Engineer: The target is a Cupin 2 conserved barrel domain protein from bacteria: MEVKVIKTFKEAKQIWLGLEQEGHRRKVFRAVDEEQIGAKNMVAGVTIFEPGERCAAHSHPGSEEIDFVISGGCLAIDVTNNKQIRMEKNDFMWIPDGVEHIHYNDTEEPLVLLWCYAPPGQLPTK

The starting binder is a nanobody, numbered sequentially rather than by an antibody scheme: QVQLQESGGGLVQAGGSLRLSCAASGNPFALTNAGWYRQAPGKEREFVAAIVRNDVTNYADSVKGRFTISRDNAKNTVYLQMNSLKPEDTAVYYCASFTNGYWGQGTQVTVSS

Computed backbone of the complex, before any changes:
């Protein structure tokens, strides 16, 4: 195995999520995984949420997640613990195993969100 | 101090409808980001629906298409309209304020087959 670089917006696998629910549509750039570069212990990528876009409440059973705001900001909800959290540019958020959460771009700017979870699992479908 | 009071629960036959209400007192913004949860006997509390800023909503898969969350800011009240009820919807339903981390005391919904 050797060091690999993925040019996120040119080379990462592009996936649209949330197409069947109003306002849940968002573009996902899956950059680091086993299929593309042979990564065995983690999955990482970037998601773009346009203003008003959000994900369904979801969790990653068996995995921890980190998020990092590259640009923009959002309202995050820790659904499991009934807690809202404001994320801003350059913030990390750690999501423990099994904690259900929502990201909602309630701002007027695009949110560009790095995410990584380990062990690997499937992306949310909604 | 914020207090959340649920109402509207009861016994209903499968296929029927109920509307739950959650009135907040003590803070007029307590329900800006709010949700409904439920807990069946012997199970963990689970998420049902959320309504957040700009009336944006989010639903658990198990209730999507059957339940509708809404809000009346003038009454500082959040509603859960539950249609096409099933026996598996039987639970204590709790209102939650994400803004403050408060829970209501719950209202029982029982759906008979």
């Amino acid at each position: 195995m050797e060091v690999k670089v993925i040019k996120t917006f040119k080379e990462a696998k592009q996936i649209w999520l949330g197409l069947e629910q109003e306002g849940h549509r968002r573009k996902v750039f899956r950059a680091v995984d086993e299929e593309q570069i042979g990564a065995k212990n983690m999955v990482a990528g970037v998601t773009i949420f346009e203003p008003g876009e959000r994900c369904a409440a979801h969790s990653h059973p068996g995995s921890e997640e980190i998020d990092f705001v590259i640009s923009g900001g959002c309202l995050a909800i820790d659904v499991t613990n009934n807690k809202q959290i404001r994320m801003e540019k350059n913030d990390f958020m750690w999501i423990p195993d099994g904690v259900e959460h929502i990201h909602y771009n309630d701002t007027e700017e695009p949110l560009v969100l790095l995410w990584c979870y380990a062990p690997p699992g499937q992306l949310p479908t909604k | 101090q914020v207090q959340l009071q649920e109402s509207g629960g009861g016994l209903v036959q499968a296929g029927g409808s109920l509307r739950l209400s959650c009135a907040a007192s003590g803070n007029p913004f307590a329900l800006t980001n709010a949700g409904w949860y439920r807990q069946a006997p012997g199970k963990e509390r689970e998420f049902v629906a959320a309504i957040v800023r700009n009336d944006v909503t989010n639903y658990a898969d198990s209730v999507k298409g059957r339940f509708t969350i809404s809000r009346d800011n003038a009454k500082n009240t959040v509603y859960l309209q539950m249609n096409s009820l099933k026996p598996e919807d039987t639970a204590v339903y709790y209102c939650a304020s994400f803004t403050n981390g408060y829970w209501g005391q719950g209202t029982q919904v029982t759906v008979s087959s």

Where does it sit?

Analyst: Across several strands and loops of the target. Its CDR2 lies against target Arg54, Ile102, Tyr104 and Asp106, while CDR3 meets target Ile77, Asn82 and Gln84. The framework reaches target Ala57, Val79, Gln21 and Lys126. Every structure and binding effect here is a computed prediction, not a measurement.

Engineer: The first design makes Phe98Trp and Thr99Asn in CDR3. Phe98 rests against target Ile77 and Asn82, and its backbone hydrogen-bonds to Asn82 and Gln84. Thr99 only grazes Gln84. Is this bad news for binding?

Analyst: Yes, predicted binding suffers badly, and no reliable pose emerges. The larger indole may not fit where the phenyl ring sits, though Asn99 could share the blame.

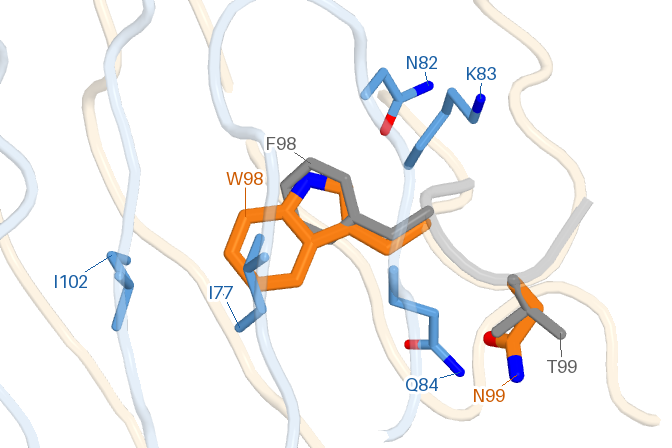
Phe98Trp and Thr99Asn near target Ile77, Asn82 and Gln84, with old side chains gray, new ones orange and target residues blue. The close-ups each come from a single predicted structure, whose polar contacts are dashed; some don't hold up in repeat predictions, and the text doesn't count them.

Engineer: In CDR2, Arg53 forms a salt bridge with target Asp106 and a backbone hydrogen bond to Tyr104, close to the like-charged Arg86. Asn58 bonds to the backbone of target Cys55 and Ala57 and touches Ala56 and Ile102. Do Arg53Tyr and Asn58Ser damage the interface?

Analyst: Yes, binding likely suffers greatly, and the binder's placement becomes uncertain. Tyrosine cannot form the salt bridge and serine has less reach, so either could matter.

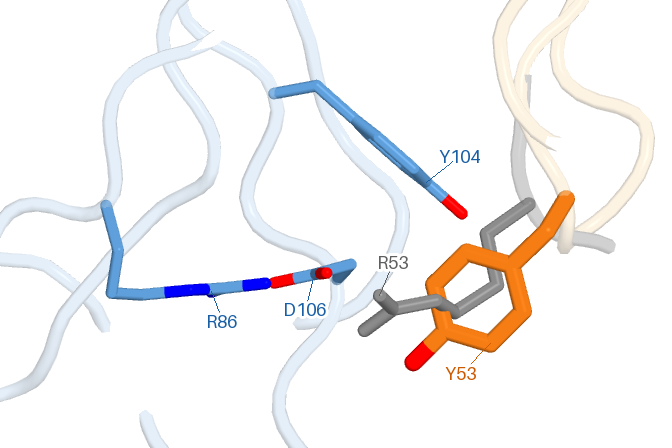
Arg53Tyr, laid onto the earlier pose, with target Arg86, Tyr104 and Asp106.

Engineer: Ser97 in CDR3 just brushes target Asn82. Does Ser97Gly cost us anything?

Analyst: Yes, much of the predicted binding is lost, with no dependable pose. So faint a contact hardly explains that. Glycine may loosen the backbone that positions neighboring Phe98.

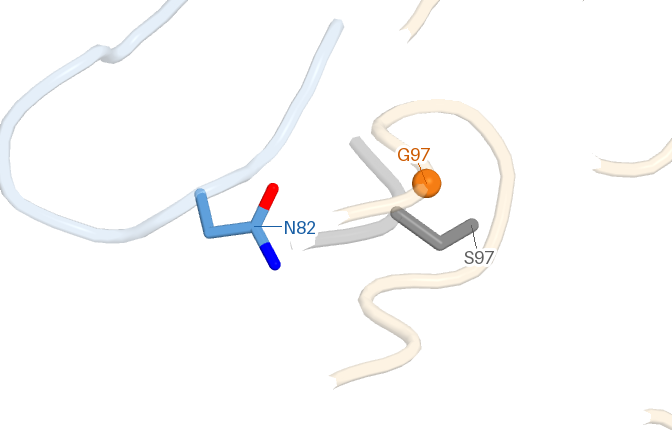
Ser97Gly beside target Asn82.

Engineer: Val56 in CDR2 lies against target Arg54 and Tyr104, and Tyr102 in CDR3 bonds through its backbone to target Asn82. True or false: Val56Thr with Tyr102Met strengthens binding.

Analyst: False; modelled binding gets far weaker and the complex is poorly defined. Threonine puts a hydroxyl where a methyl was, perhaps without a partner, but its effect cannot be separated from methionine's.

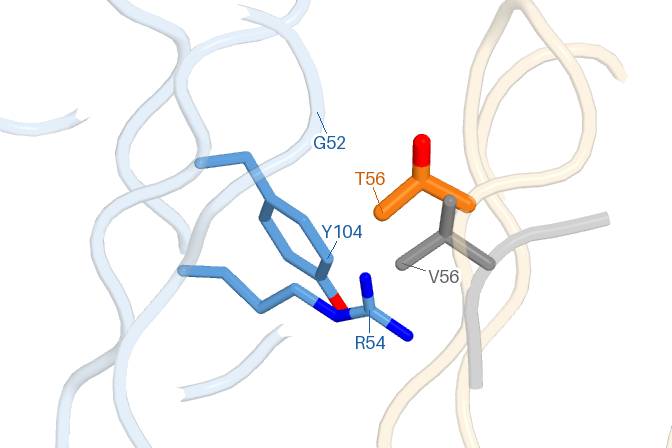
Val56Thr with target Gly52, Arg54 and Tyr104.

Engineer: Take Val56 again, along with Asn58 and its bonds to the target backbone. What do Val56His and Asn58Met do to the strength of the complex?

Analyst: They strengthen it in the prediction, and this becomes the running best. His56 touches target Gly52, Arg54 and Tyr104, hydrogen-bonding to the last. Met58 settles against target His24, Arg54 and Ile102. Binder Thr57 gains a backbone bond to target Arg54, while binder Asn54 and Lys64 lose their bonds to target Tyr104 and Gln21. Better packing plausibly outweighs the lost bonds, though neither replacement earns the credit alone.

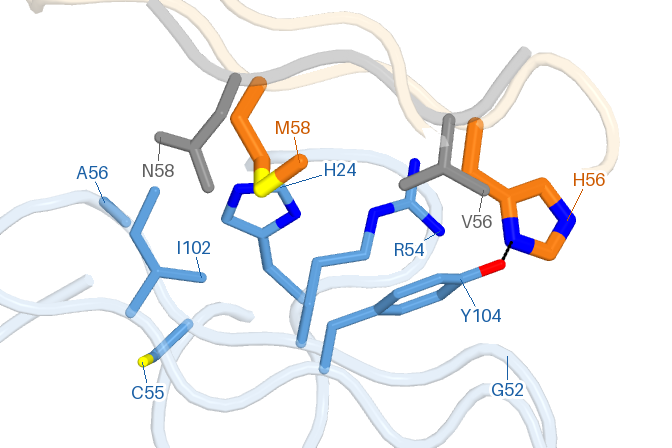
Asn58Met and Val56His with target His24, Gly52, Arg54, Ile102 and Tyr104.

Engineer: On that design, Arg53 pairs with target Asp106 and His56 bonds to target Tyr104. Are Arg53Trp and His56Asn predicted to strengthen or weaken binding?

Analyst: To weaken it sharply, leaving no trustworthy pose. Tryptophan gives up the charge pairing and asparagine offers less surface than the ring, and both may contribute.

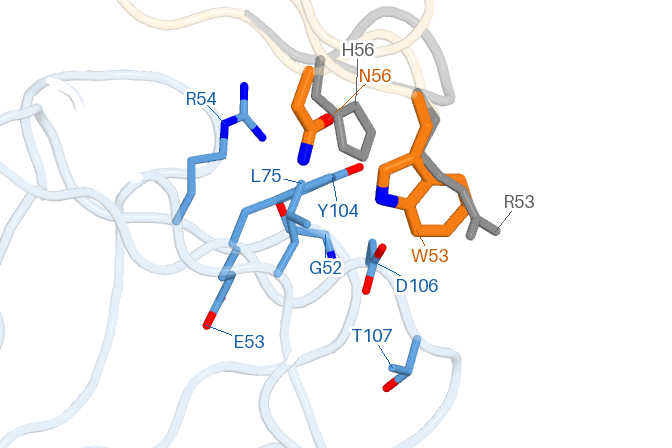
Arg53Trp and His56Asn, laid onto the earlier pose, near target Arg54, Tyr104 and Asp106.

Engineer: Binder Asn54 now only skims target Tyr104, and Phe98 still leans on target Ile77 and Asn82. Are Asn54Ser and Phe98Gln bad news?

Analyst: Yes, computed binding falls steeply and no pose is convincing. Asn54 has little contact to lose, so I suspect the polar glutamine, a poor partner for Ile77.

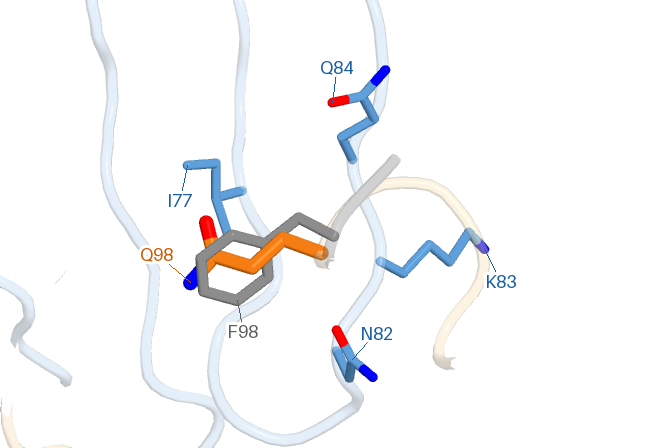
Phe98Gln, laid onto the earlier pose, with target Ile77, Asn82, Lys83 and Gln84.

Engineer: Thr57 has its backbone bond to target Arg54, and Phe98 its place against target Ile77. Can you tell whether Thr57Arg with Phe98Ile harms the interface?

Analyst: Binding likely suffers heavily, and the docking is unresolved. Isoleucine is hydrophobic, but its branched shape may not substitute for a flat ring. This design alone cannot rule out the arginine.

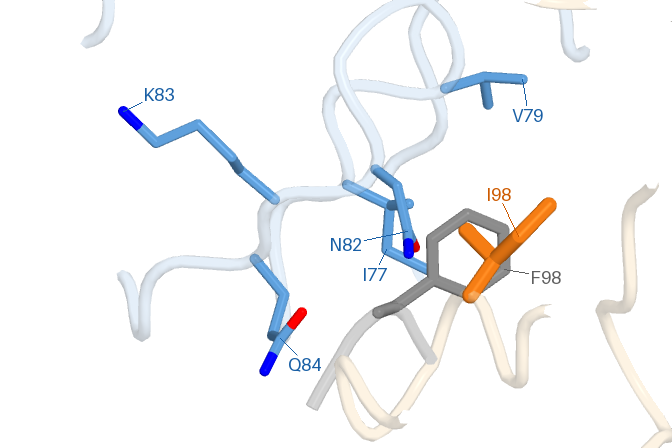
Phe98Ile with target Ile77, Val79, Asn82 and Gln84.

Engineer: Now pair Thr57Arg with Tyr102Glu. The old residues bond through their backbones to target Arg54 and Asn82, respectively. Is there a cost?

Analyst: No cost; predicted binding holds about level, and the running best stays. Both bonds survive, probably because neither needs a particular side chain. That points toward Phe98Ile as the trouble in the previous design.

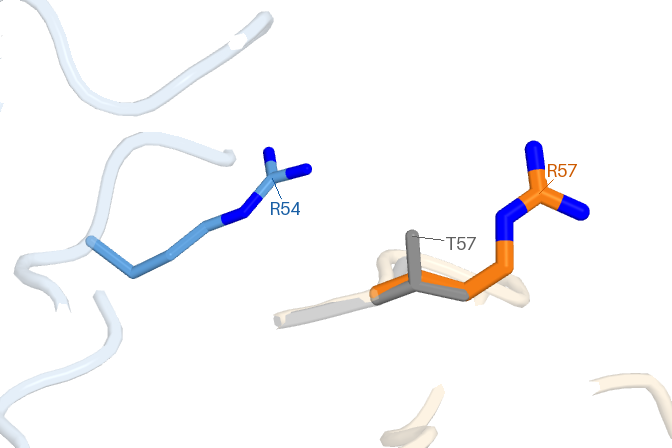
Thr57Arg beside target Arg54.

Engineer: Val52 in CDR2 sits against target Tyr104. True or false: Val52Leu improves binding.

Analyst: False; in this design, predicted binding gets far weaker. Leu52 still touches Tyr104, but binder Phe98 loses its backbone bond with target Gln84. With these neighbors, the longer side chain may nudge the binder out of register.

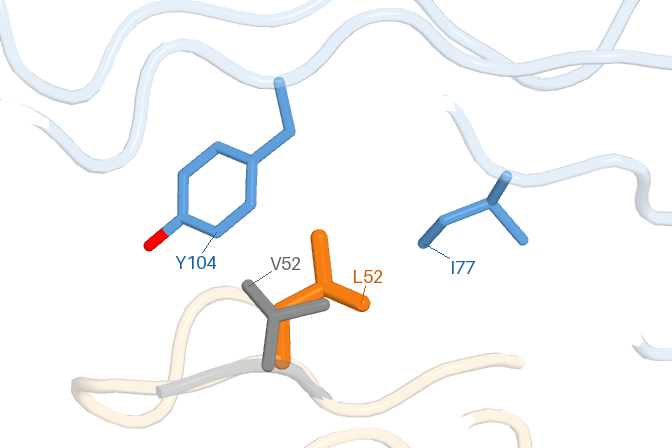
Val52Leu with target Ile77 and Tyr104.

Engineer: Thr57 bonds through its backbone to target Arg54, and binder Tyr59 has marginal contact with target Gln21. What do Thr57Ile and Tyr59Phe do to the complex?

Analyst: They weaken it in the model. The backbone bond and the marginal contact both persist, so the contacts don't explain the drop.

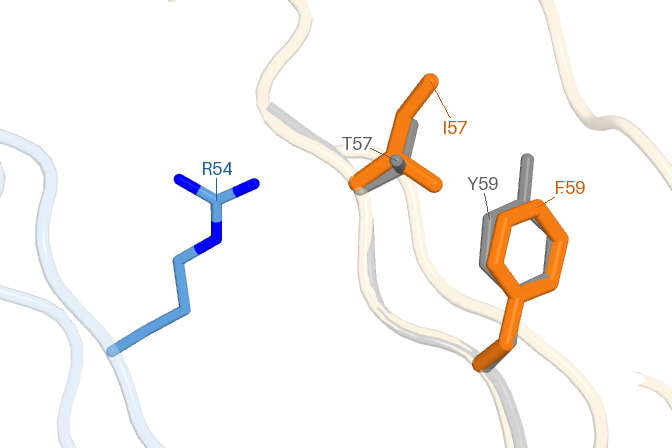
Thr57Ile and Tyr59Phe, with target Arg54.

Engineer: Met58 nestles against target His24, Arg54 and Ile102, while Gly101 in CDR3 hardly reaches target Asn82. Should Met58Trp with Gly101Asn strengthen or weaken binding?

Analyst: It is predicted to weaken it greatly, with no settled pose. Rigid tryptophan may not fit a space that flexible methionine can, or losing glycine may strain CDR3.

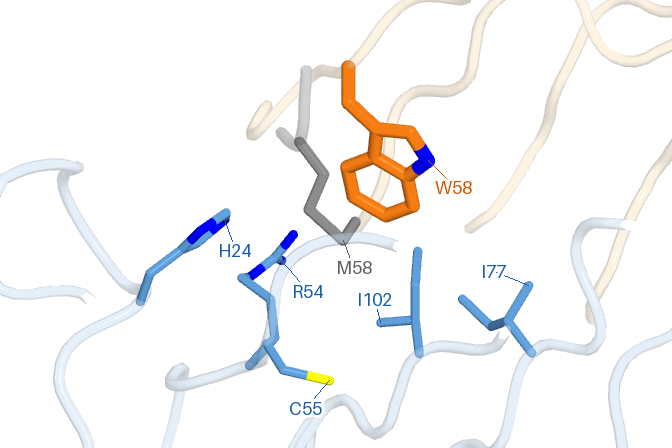
Met58Trp with target His24, Arg54, Cys55, Ile77 and Ile102.

Engineer: Back to binder Asn54 and its faint contact with target Tyr104. Is Asn54Lys bad news?

Analyst: No, good news: predicted binding rises, and this is the new running best. Lys54 forms a salt bridge with target Glu108, although binder Arg53 loses some packing against target Asp106. The long, positive side chain seems to reach an acid that asparagine leaves unused.

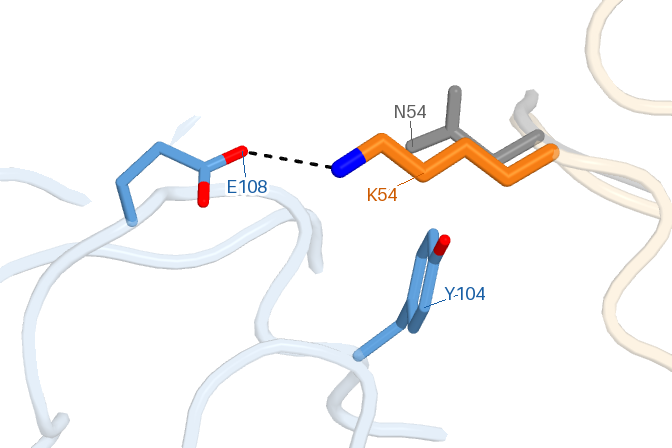
Asn54Lys with target Tyr104 and Glu108.

Engineer: With Lys54 in place, Val52 still contacts target Tyr104, and Phe98 target Ile77, Asn82 and Gln84. Do Val52Met and Phe98Arg damage the interface?

Analyst: Yes, binding likely suffers severely, and no credible pose is found. Arginine brings a charge up to hydrophobic Ile77, and methionine may add crowding.

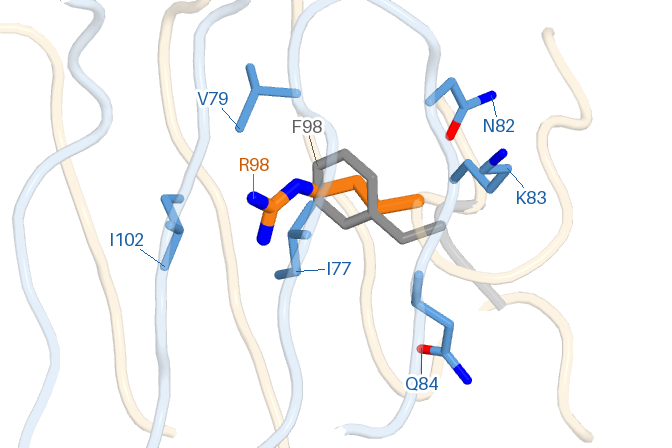
Phe98Arg, laid onto the earlier pose, with target Ile77, Val79, Asn82 and Gln84.

Engineer: Arg53 here bonds through its own backbone to target Tyr104, and also to the backbone of target Asp106. Tyr59 grazes target Gln21. Do Arg53His and Tyr59Asn cost anything?

Analyst: Yes, predicted binding drops. His53 keeps the Tyr104 bond but loses the one to Asp106, and Asn59 has no lasting contact. Histidine is probably too short, though Asn59 may contribute.

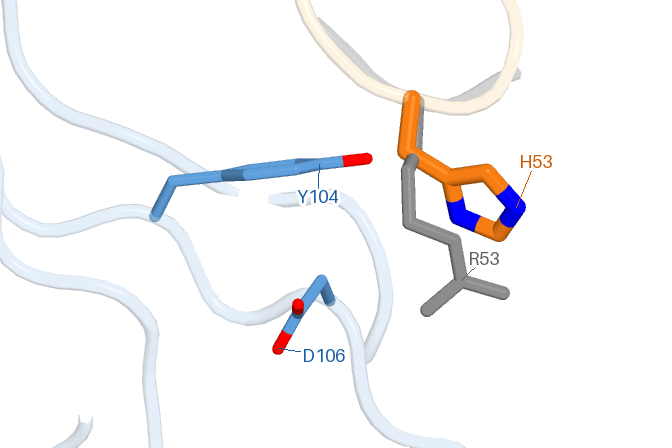
Arg53His with target Tyr104 and Asp106.

Engineer: Phe98 is still against target Ile77 and Asn82, with Thr99 at the fringe of target Gln84. True or false: Phe98Leu with Thr99Val strengthens binding.

Analyst: False; expected binding is far weaker, and the pose is in doubt. Hydrophobicity alone may not replace the phenyl ring, although Val99 clouds the comparison.

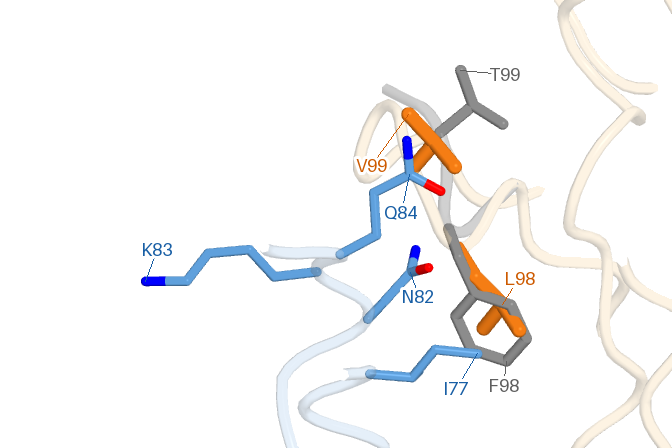
Phe98Leu and Thr99Val, laid onto the earlier pose, with target Ile77, Asn82, Lys83 and Gln84.

Engineer: Val52 touches target Tyr104, while His56 bonds to it and touches target Gly52 and Arg54. What do Val52Leu and His56Val do together?

Analyst: They strengthen the modelled complex, making this the running best. Leu52 spans target Ile77 and Tyr104, and the restored Val56 rests on Arg54 and Tyr104. Binder Lys54 gains a bond to the backbone of target Asp106, and Lys64 trades packing for a hydrogen bond at target Gln21. Against that, Thr57 loses its bond to target Arg54, Met58 leaves target His24, and Arg53 nears target Arg86 again.

Since Val52Leu fares badly on its own earlier, context evidently matters. The smaller Val56 may give leucine room, but Lys54 is also new since then.

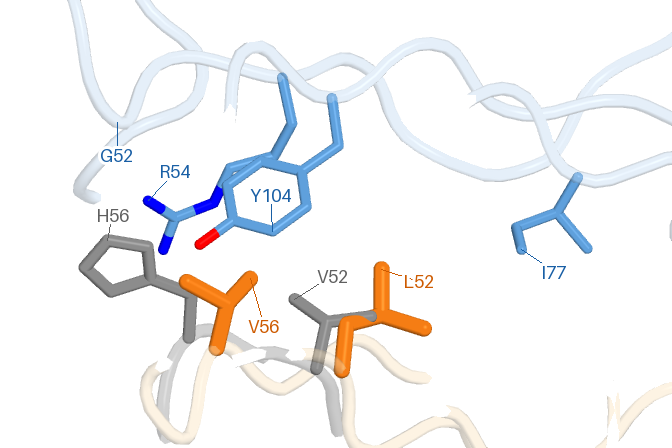
His56Val and Val52Leu with target Gly52, Arg54, Ile77 and Tyr104.

Engineer: Asn33 in CDR1 hydrogen-bonds to target Gln84. Which way is Asn33Asp predicted to move binding?

Analyst: Far downward, with no firm placement. Aspartate is nearly the same shape, but it lacks the amide's hydrogen-bond donor and carries a charge that may be costly to bury.

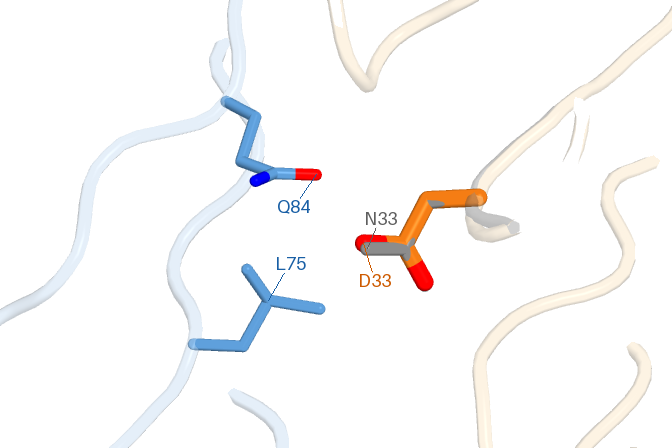
Asn33Asp, laid onto the earlier pose, with target Leu75 and Gln84.

Engineer: Gly101 skims target Asn82, and Tyr102 bonds to it through the backbone. Are Gly101Phe and Tyr102Arg bad news?

Analyst: Yes, predicted binding suffers badly. Yet Phe101 adds contact with target Lys83 and Gln84, Arg102 keeps the backbone bond, and Met58 picks up target Cys55. The contacts leave the loss unexplained, though CDR3 may need its glycine.

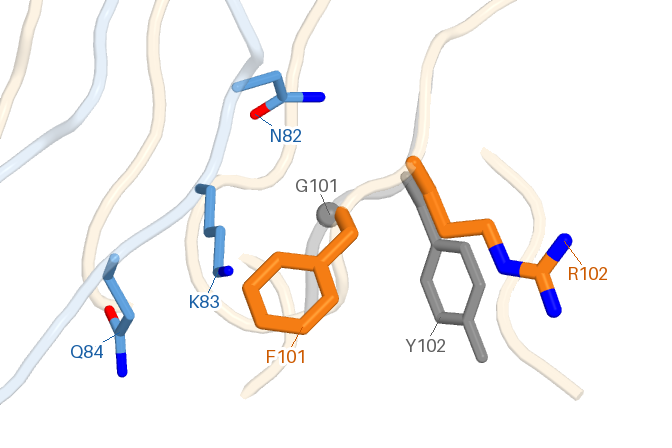
Gly101Phe and Tyr102Arg with target Asn82, Lys83 and Gln84.

Engineer: Which design is best overall?

Analyst: The one carrying Val52Leu, Asn54Lys and Asn58Met, with position 56 back to valine. Its interface is confidently modelled, and it is predicted to bind far better than the start: QVQLQESGGGLVQAGGSLRLSCAASGNPFALTNAGWYRQAPGKEREFVAAILRKDVTMYADSVKGRFTISRDNAKNTVYLQMNSLKPEDTAVYYCASFTNGYWGQGTQVTVSS

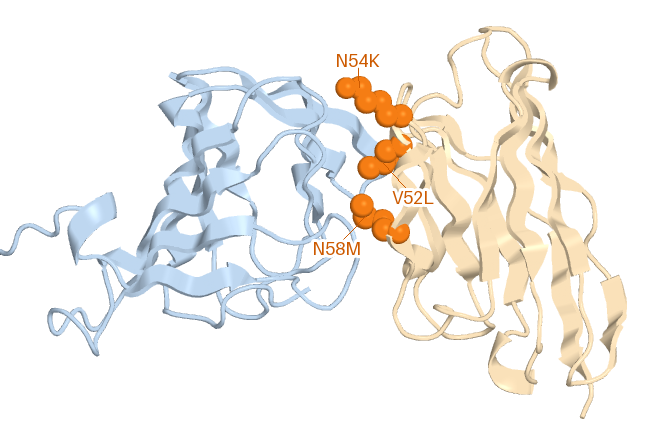
The final complex, target pale blue and binder pale orange, with side chains that differ from the start as orange spheres.

Engineer: So what does this target want from a binder?

Analyst: The predictions favor phenylalanine at binder position 98, against target Ile77 with its backbone bonded to Asn82 and Gln84. Every design replacing it fares far worse, though each carries another replacement too. They also favor a neutral amide at 33 for target Gln84, and keeping Ser97 and probably Gly101.

In CDR2, they favor hydrophobic Leu52, Val56 and Met58 over target Ile77, Tyr104, Arg54 and Ile102, with 52 and 56 chosen together. Long, positive side chains at 53 and 54 suit target Asp106 and Glu108. Positions 57 and 102 contribute through the backbone and tolerate some change. The framework contacts remain untested, including binder Tyr37 and Phe47 on target Val79 and binder Asp61 with target Lys126.

The predictions argue against an acid at 33, glycine at 97, and designs that give up Arg53 or put tryptophan at 58 or 98. They also warn against assuming that added contacts mean stronger binding.